Designing a minibinder against V-type proton ATPase subunit F

Target, eukaryotic V-type proton ATPase subunit F: MAEKRTLIAVIADEDTTTGLLLAGIGQITPETQEKNFFVYQEGKTTKEEITDKFNHFTEERDDIAILLINQHIAENIRARVDSFTNAFPAILEIPSKDHPYDPEKDSVLKRVRKLFGE

Starting binder: QSKKEIVIEVIDSIYDFYLAVVKGGGNGLTDPILMVFNKFKKSSDSEIVEAAEEAIEEILKNQ

Predicted starting complex, target first:
Amino acid sequence: MAEKRTLIAVIADEDTTTGLLLAGIGQITPETQEKNFFVYQEGKTTKEEITDKFNHFTEERDDIAILLINQHIAENIRARVDSFTNAFPAILEIPSKDHPYDPEKDSVLKRVRKLFGE
Amino acid sequence: QSKKEIVIEVIDSIYDFYLAVVKGGGNGLTDPILMVFNKFKKSSDSEIVEAAEEAIEEILKNQ
């Protein structure tokens, strides 16, 4: 089966997800009614749930080109993010309102830097 | 207003990631990243559109 990776998925807190959805990112795929977003709820969402959604978007879906994930949420599952080495989907770590982006914590960026002598 | 600021910071973060990938010699993510910024251009918020347009312009200059 030919792979078509044209969609953007989101794993983020409520404020970040709402902002991205309003900007047109992470919508529901009309033909399948598949949600291309998962909302992290502080104090409720477990590491297992984050891991399950990460695996769903990166390995079970074959139509996701990019996964946007809040960096502080990615930190909850850093070992899993580090173990994902496929070229696609691209894992892009993004800031949230209360958690600015720190490039020193971005494991995908670190891997790219090491490969090219950074 | 705070959601707009979050989106603009996300755009800047994605652009910084693009620069790091290109500096490392990779260009396989350029088209997917342009797709993301083009989706942001469809926003009704003019500041979000401007940020996305600036990122796209900078990417095209680096080609």

All structures and binding effects described here are computed predictions, not laboratory measurements.

Trial 1. Binder Lys23, in helix 1, has no steady contact with the target. How does Lys23 to Arg compare with the parent sequence, meaning the best design so far? Prediction: It probably matches it. Arginine finds no lasting partner either, although binder Ser2 now meets target Lys97. Exchanging positive side chains away from the interface seems to matter little, and Lys23 stays.

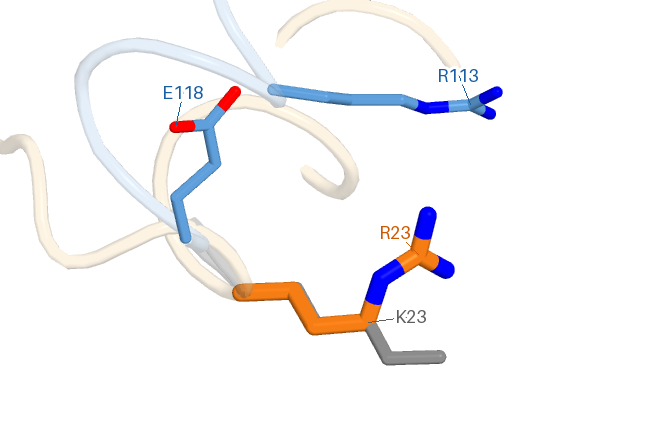
Lys23 to Arg, with the old side chain in gray, the new one in orange and target residues Arg113 and Glu118 in blue. Each close-up shows one of several predicted models, with close polar atoms joined by dashes; the text counts only contacts that most of the models share.

Trial 2. Binder Glu9, in helix 1, grazes target Pro95. What effect does Glu9 to Ile have on binding? Prediction: Neutral, with binding about the same. Isoleucine rests against Pro95, and binder Met35 picks up target Ala65. Position 9 may be too peripheral for extra nonpolar contact to pay, so the edit is dropped.

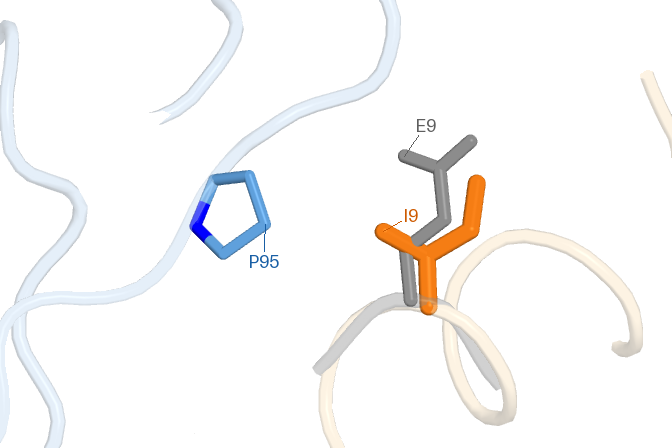
Glu9 to Ile, with target Pro95.

Trial 3. Binder Ser43, in the loop after helix 2, lightly brushes target Ala23. Is the Ser43 to Val variant a stronger binder than the parent sequence? Prediction: No, far weaker. The variant cannot be placed reliably on the target, and Ser43 stays. So faint a contact does not explain the loss; perhaps the loop needs a small polar residue to hold its shape.

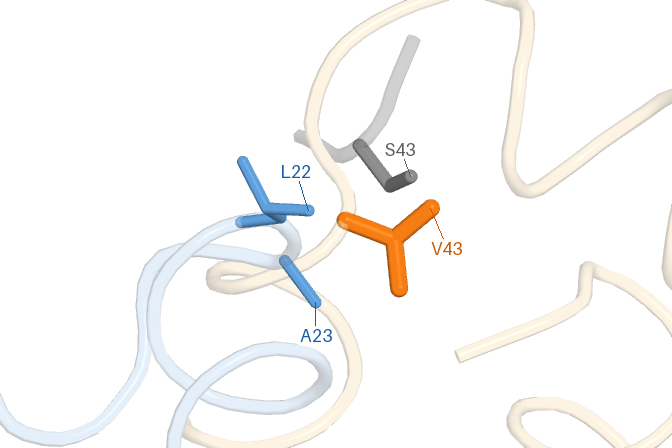
Ser43 to Val, laid onto the earlier design's pose, with target Leu22 and Ala23.

Trial 4. Binder Ile14, in helix 1, lies against Leu92 on a target strand. How would you describe the impact of Ile14 to Gly? Prediction: Negative, most likely. The binding arrangement becomes uncertain. Glycine removes the side chain that covered Leu92 and also tends to loosen helices, and either could account for the decline. Ile14 is retained.

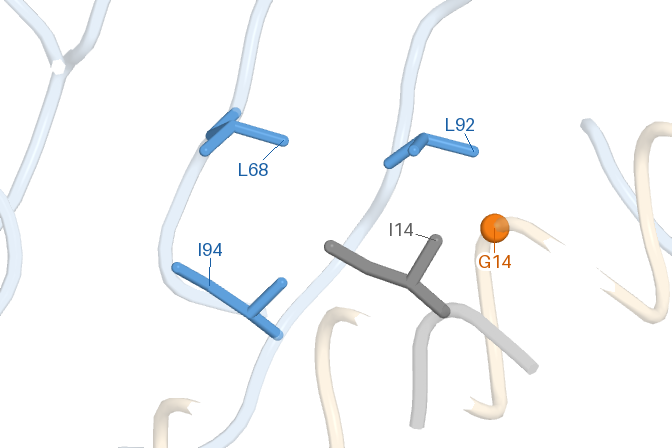
Ile14 to Gly, with target Leu68, Leu92 and Ile94.

Trial 5. Binder Val10, in helix 1, sits against target Ile94 and Pro95. Is Val10 to Ser an edit I would regret ordering? Prediction: Probably, since binding gets worse. No dependable complex emerges, and the edit is discarded. Serine is smaller and polar, so it presumably covers this nonpolar patch poorly while burying a hydroxyl with no partner.

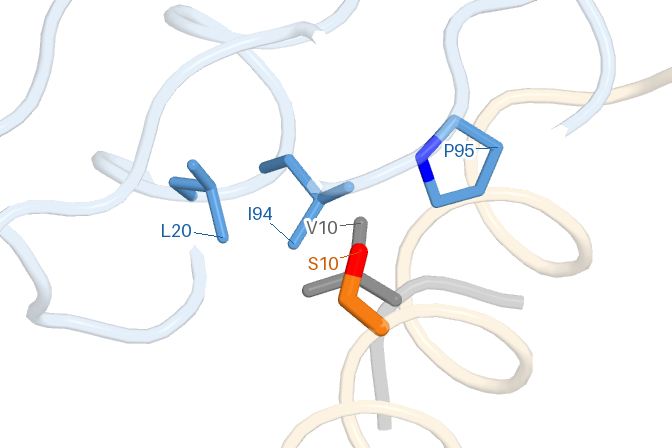
Val10 to Ser, with target Leu20, Ile94 and Pro95.

Trial 6. Binder Val10 again starts in contact with target Ile94 and Pro95. How does Val10 to Phe compare with the parent sequence? Prediction: It probably falls far short. The binder has no well-defined position on the target, so valine stays. Taken with the serine result, this suggests that the site needs a nonpolar side chain but cannot fit a bulky, rigid ring.

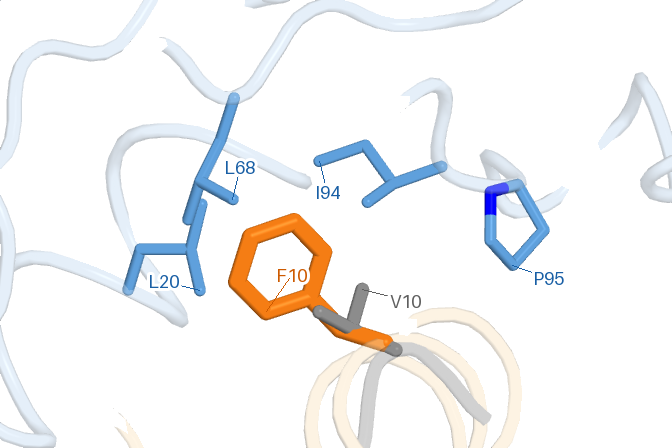
Val10 to Phe, laid onto the earlier design's pose, with target Leu20, Leu68, Ile94 and Pro95.

Trial 7. Binder Val36, in helix 2, contacts Ile8 and Ile66 on the target's strands. What does Val36 to Lys do to binding? Prediction: Very unfavourable, as binding suffers badly. The model cannot settle on a complex. Lysine would bring a charge among hydrocarbon side chains, where shedding its water is likely to be costly. The edit is rejected.

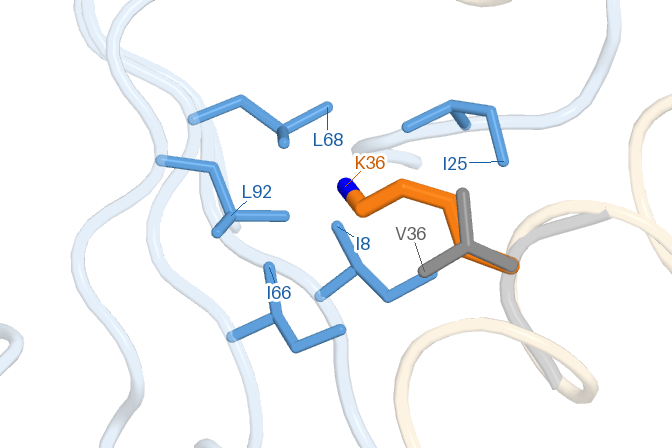
Val36 to Lys, laid onto the earlier design's pose, with target Ile8, Ile25, Ile66, Leu68 and Leu92.

Trial 8. Binder Phe40, in helix 2, covers target Leu20, Ala23 and Ile25. Does Phe40 to His give a stronger binder than the parent sequence? Prediction: No, a much weaker one. Its placement is unreliable, and Phe40 stays. Histidine keeps a ring, but its polar nitrogens probably sit poorly against this greasy surface.

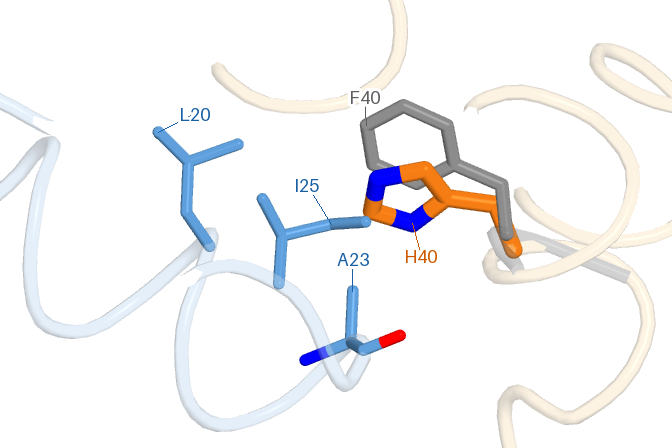
Phe40 to His, laid onto the earlier design's pose, with target Leu20, Ala23 and Ile25.

Trial 9. Binder Ala20, in helix 1, touches Leu109 on a target helix. What is the impact of Ala20 to Phe? Prediction: Negligible, most likely. Phenylalanine meets the same leucine and finds no additional partner. There appears to be room for a ring here but little reward for it, so the parent sequence keeps alanine.

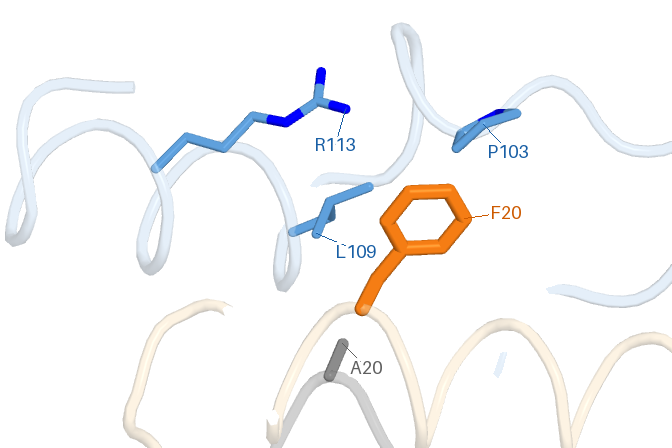
Ala20 to Phe, with target Pro103, Leu109 and Arg113.

Trial 10. Binder Val10, in helix 1, contacts target Ile94 and Pro95, while binder Met35, in helix 2, contacts target Thr6 and Ile8. Would I regret ordering Val10 to Ile together with Met35 to Phe? Prediction: No, the pair improves binding, and both edits enter the parent sequence. Each keeps its old partners, with Ile10 adding target Leu20 and Phe35 adding target Ile66. Elsewhere, binder Ile14, Phe17 and Val21 gain target Ile94, Asp106 and Val112 respectively, while binder Ile6 loses Thr16 and Lys97, and binder Leu29 loses Ala90. Isoleucine may fill space that serine leaves empty without crowding it as phenylalanine would, but neither edit can be credited alone.

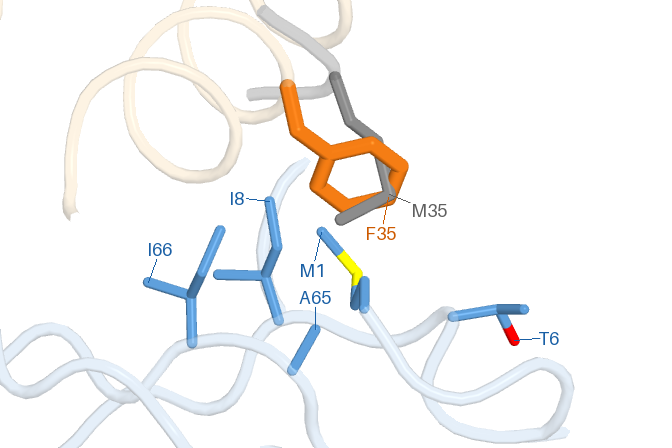
Met35 to Phe, with target Met1, Thr6, Ile8, Ala65 and Ile66.

Trial 11. Binder Ser13, in helix 1, rests on Pro95 in a target loop. How does Ser13 to Thr measure up to the parent sequence? Prediction: It probably outperforms it by a wide margin, and the edit is carried forward. Threonine keeps Pro95 and also reaches target Tyr101, while binder Ile6 regains target Lys97. The added methyl group plausibly tightens the fit against the proline and tyrosine rings without giving up the hydroxyl.

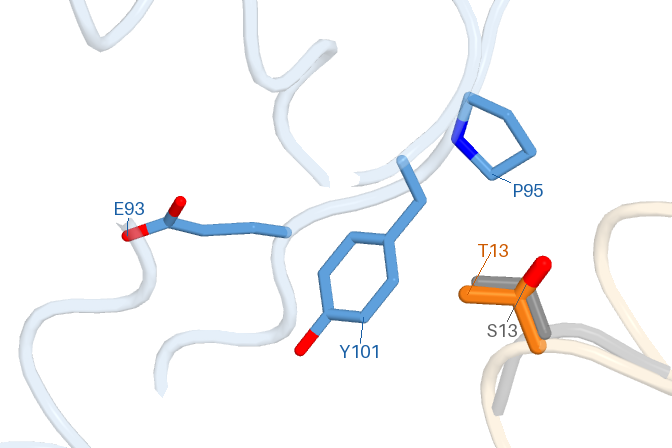
Ser13 to Thr, with target Glu93, Pro95 and Tyr101.

Trial 12. Binder Lys39, in helix 2, lies along target Ile8 and Ile25. How is binding affected by Lys39 to Leu? Prediction: Very unfavourably, with a large decline, so Lys39 stays. Leucine touches the same isoleucines, and distant binder Lys3 loses its packing against target Asp15. These contacts do not readily explain so large a loss. Lysine may suit the spot because its long chain can cover nonpolar residues while its charge stays in water.

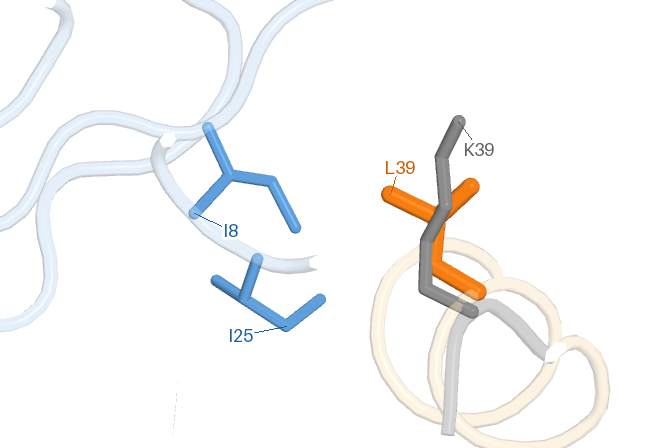
Lys39 to Leu, with target Ile8 and Ile25.

Trial 13. Binder Gly24, in helix 1, only skims target Val112 and Phe116, and binder Ile33, in helix 2, contacts target Leu92. Do Gly24 to Arg and Ile33 to Thr together make a stronger binder? Prediction: No, a far weaker one. No trustworthy arrangement is found, and both edits are dropped. Arginine may crowd the target helix, or threonine may weaken the nonpolar contact with Leu92; this trial cannot separate the two.

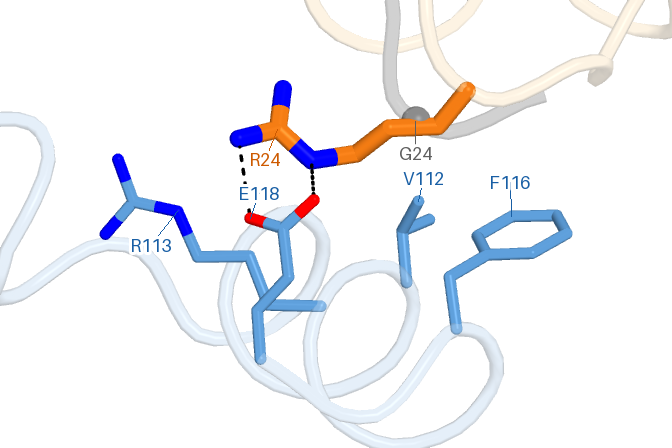
Gly24 to Arg, with target Val112, Arg113, Phe116 and Glu118.

Trial 14. In the current parent sequence, binder Val36 in helix 2 touches target Ile66. How would you describe the impact of Val36 to Leu? Prediction: Positive, most likely, and the edit joins the parent sequence. Leucine contacts target Leu68 in place of Ile66, and binder Phe35 also lets go of Ile66. Unlike lysine, leucine adds reach without charge, which probably suits these nonpolar strands; it also favours a helix more than valine does.

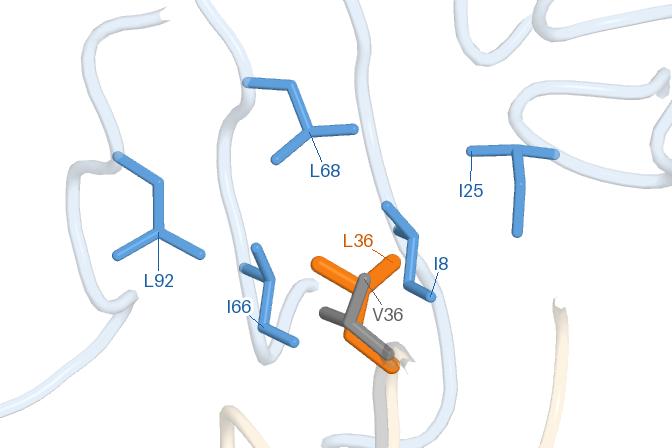
Val36 to Leu, with target Ile8, Ile25, Ile66, Leu68 and Leu92.

Trial 15. Binder Glu9, in helix 1, now leans on target Pro95. Is Glu9 to Asp an order I would regret? Prediction: Not really, as binding is essentially unchanged. The shorter acid still touches Pro95. Since isoleucine also made little difference, neither charge nor length seems important here, and Glu9 remains.

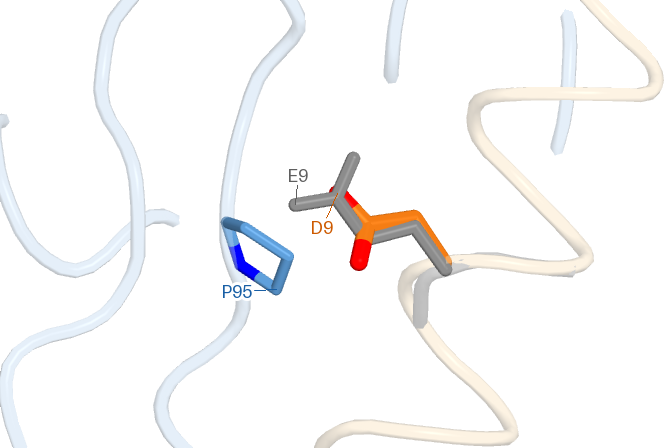
Glu9 to Asp, with target Pro95.

Trial 16. Binder Phe40, in helix 2, still spans target Leu20, Ala23 and Ile25. How does Phe40 to Leu compare with the parent sequence? Prediction: It probably performs about as well. Leucine keeps Ile25 but loses Leu20 and Ala23. Set beside the histidine result, this suggests that nonpolar character matters more than a ring. With no gain, Phe40 is kept.

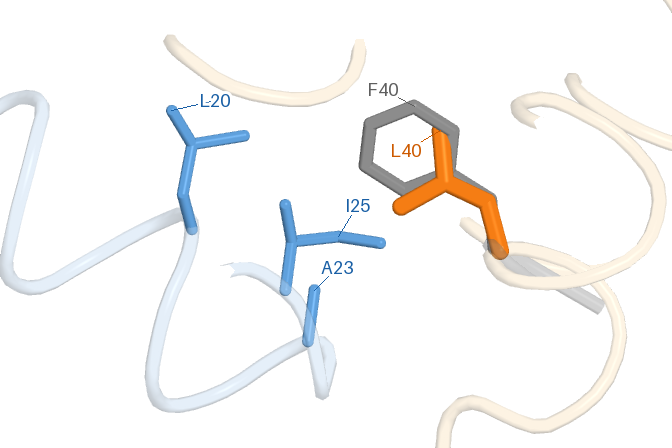
Phe40 to Leu, with target Leu20, Ala23 and Ile25.

Trial 17. Binder Gln1, at the start of the chain before helix 1, touches Lys97 in a target loop. What effect does Gln1 to Met have? Prediction: Very unfavourable, with much poorer binding. The complex becomes uncertain, and Gln1 stays. A polar amide may be a better neighbour for lysine, but this terminal contact hardly explains the size of the drop.

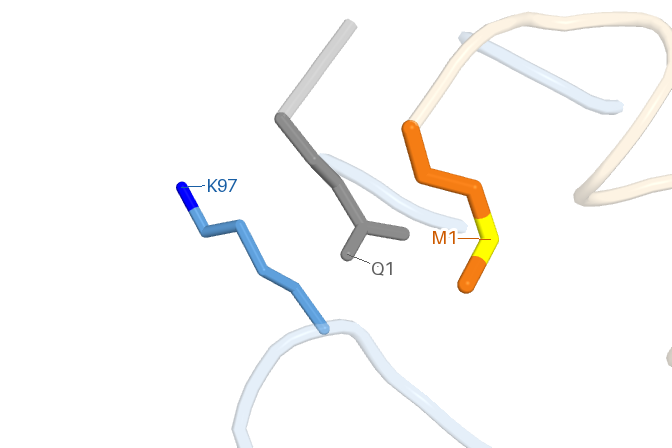
Gln1 to Met, laid onto the earlier design's pose, with target Lys97.

The best design overall comes from trial 14 and carries Val10 to Ile, Ser13 to Thr, Met35 to Phe and Val36 to Leu. Its interface is modelled with confidence, and it is predicted to bind far better than the starting binder.

Final binder: QSKKEIVIEIIDTIYDFYLAVVKGGGNGLTDPILFLFNKFKKSSDSEIVEAAEEAIEEILKNQ

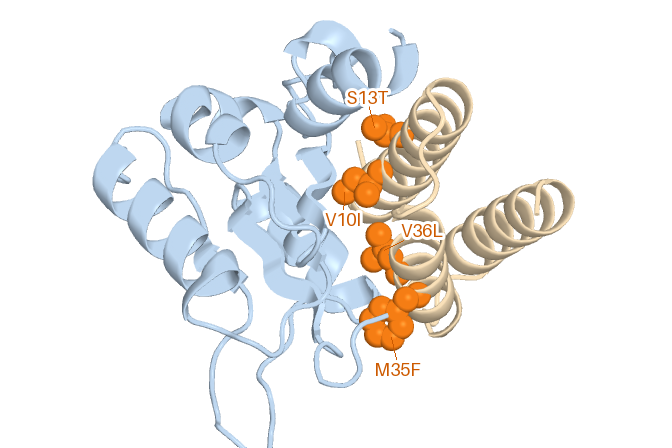
The whole final complex, with the target in pale blue, the binder in pale orange and the side chains that differ from the start as orange spheres.

What does this target want from a binder? The predictions favour two helices presenting closely fitted, mostly nonpolar side chains. In binder helix 1, they favour a medium, branched hydrocarbon at position 10 against target Leu20, Ile94 and Pro95, threonine at 13 against Pro95 and Tyr101, and isoleucine at 14 against Leu92 and Ile94. Binder Phe17 contacts target Leu92, Val108 and Leu109, and binder Lys3 forms a salt bridge with target Asp15, though neither was varied.

In binder helix 2, the predictions favour leucine at 36 against target Leu68, phenylalanine or leucine at 40 against Ile25, and lysine at 39 along Ile8 and Ile25. Phenylalanine at 35 covers target Met1, Thr6 and Ile8, but was tested only together with Ile10. Binder positions 9, 20 and 23 tolerate the edits tried without benefiting.

The predictions argue against polar or charged replacements at binder positions 10, 36 and 40, a large ring at 10, glycine at 14, and Arg24 combined with Thr33. They also disfavour adding nonpolar character indiscriminately: Gln1, Lys39 and Ser43 are each expected to serve far better than the greasier residues tried in their place.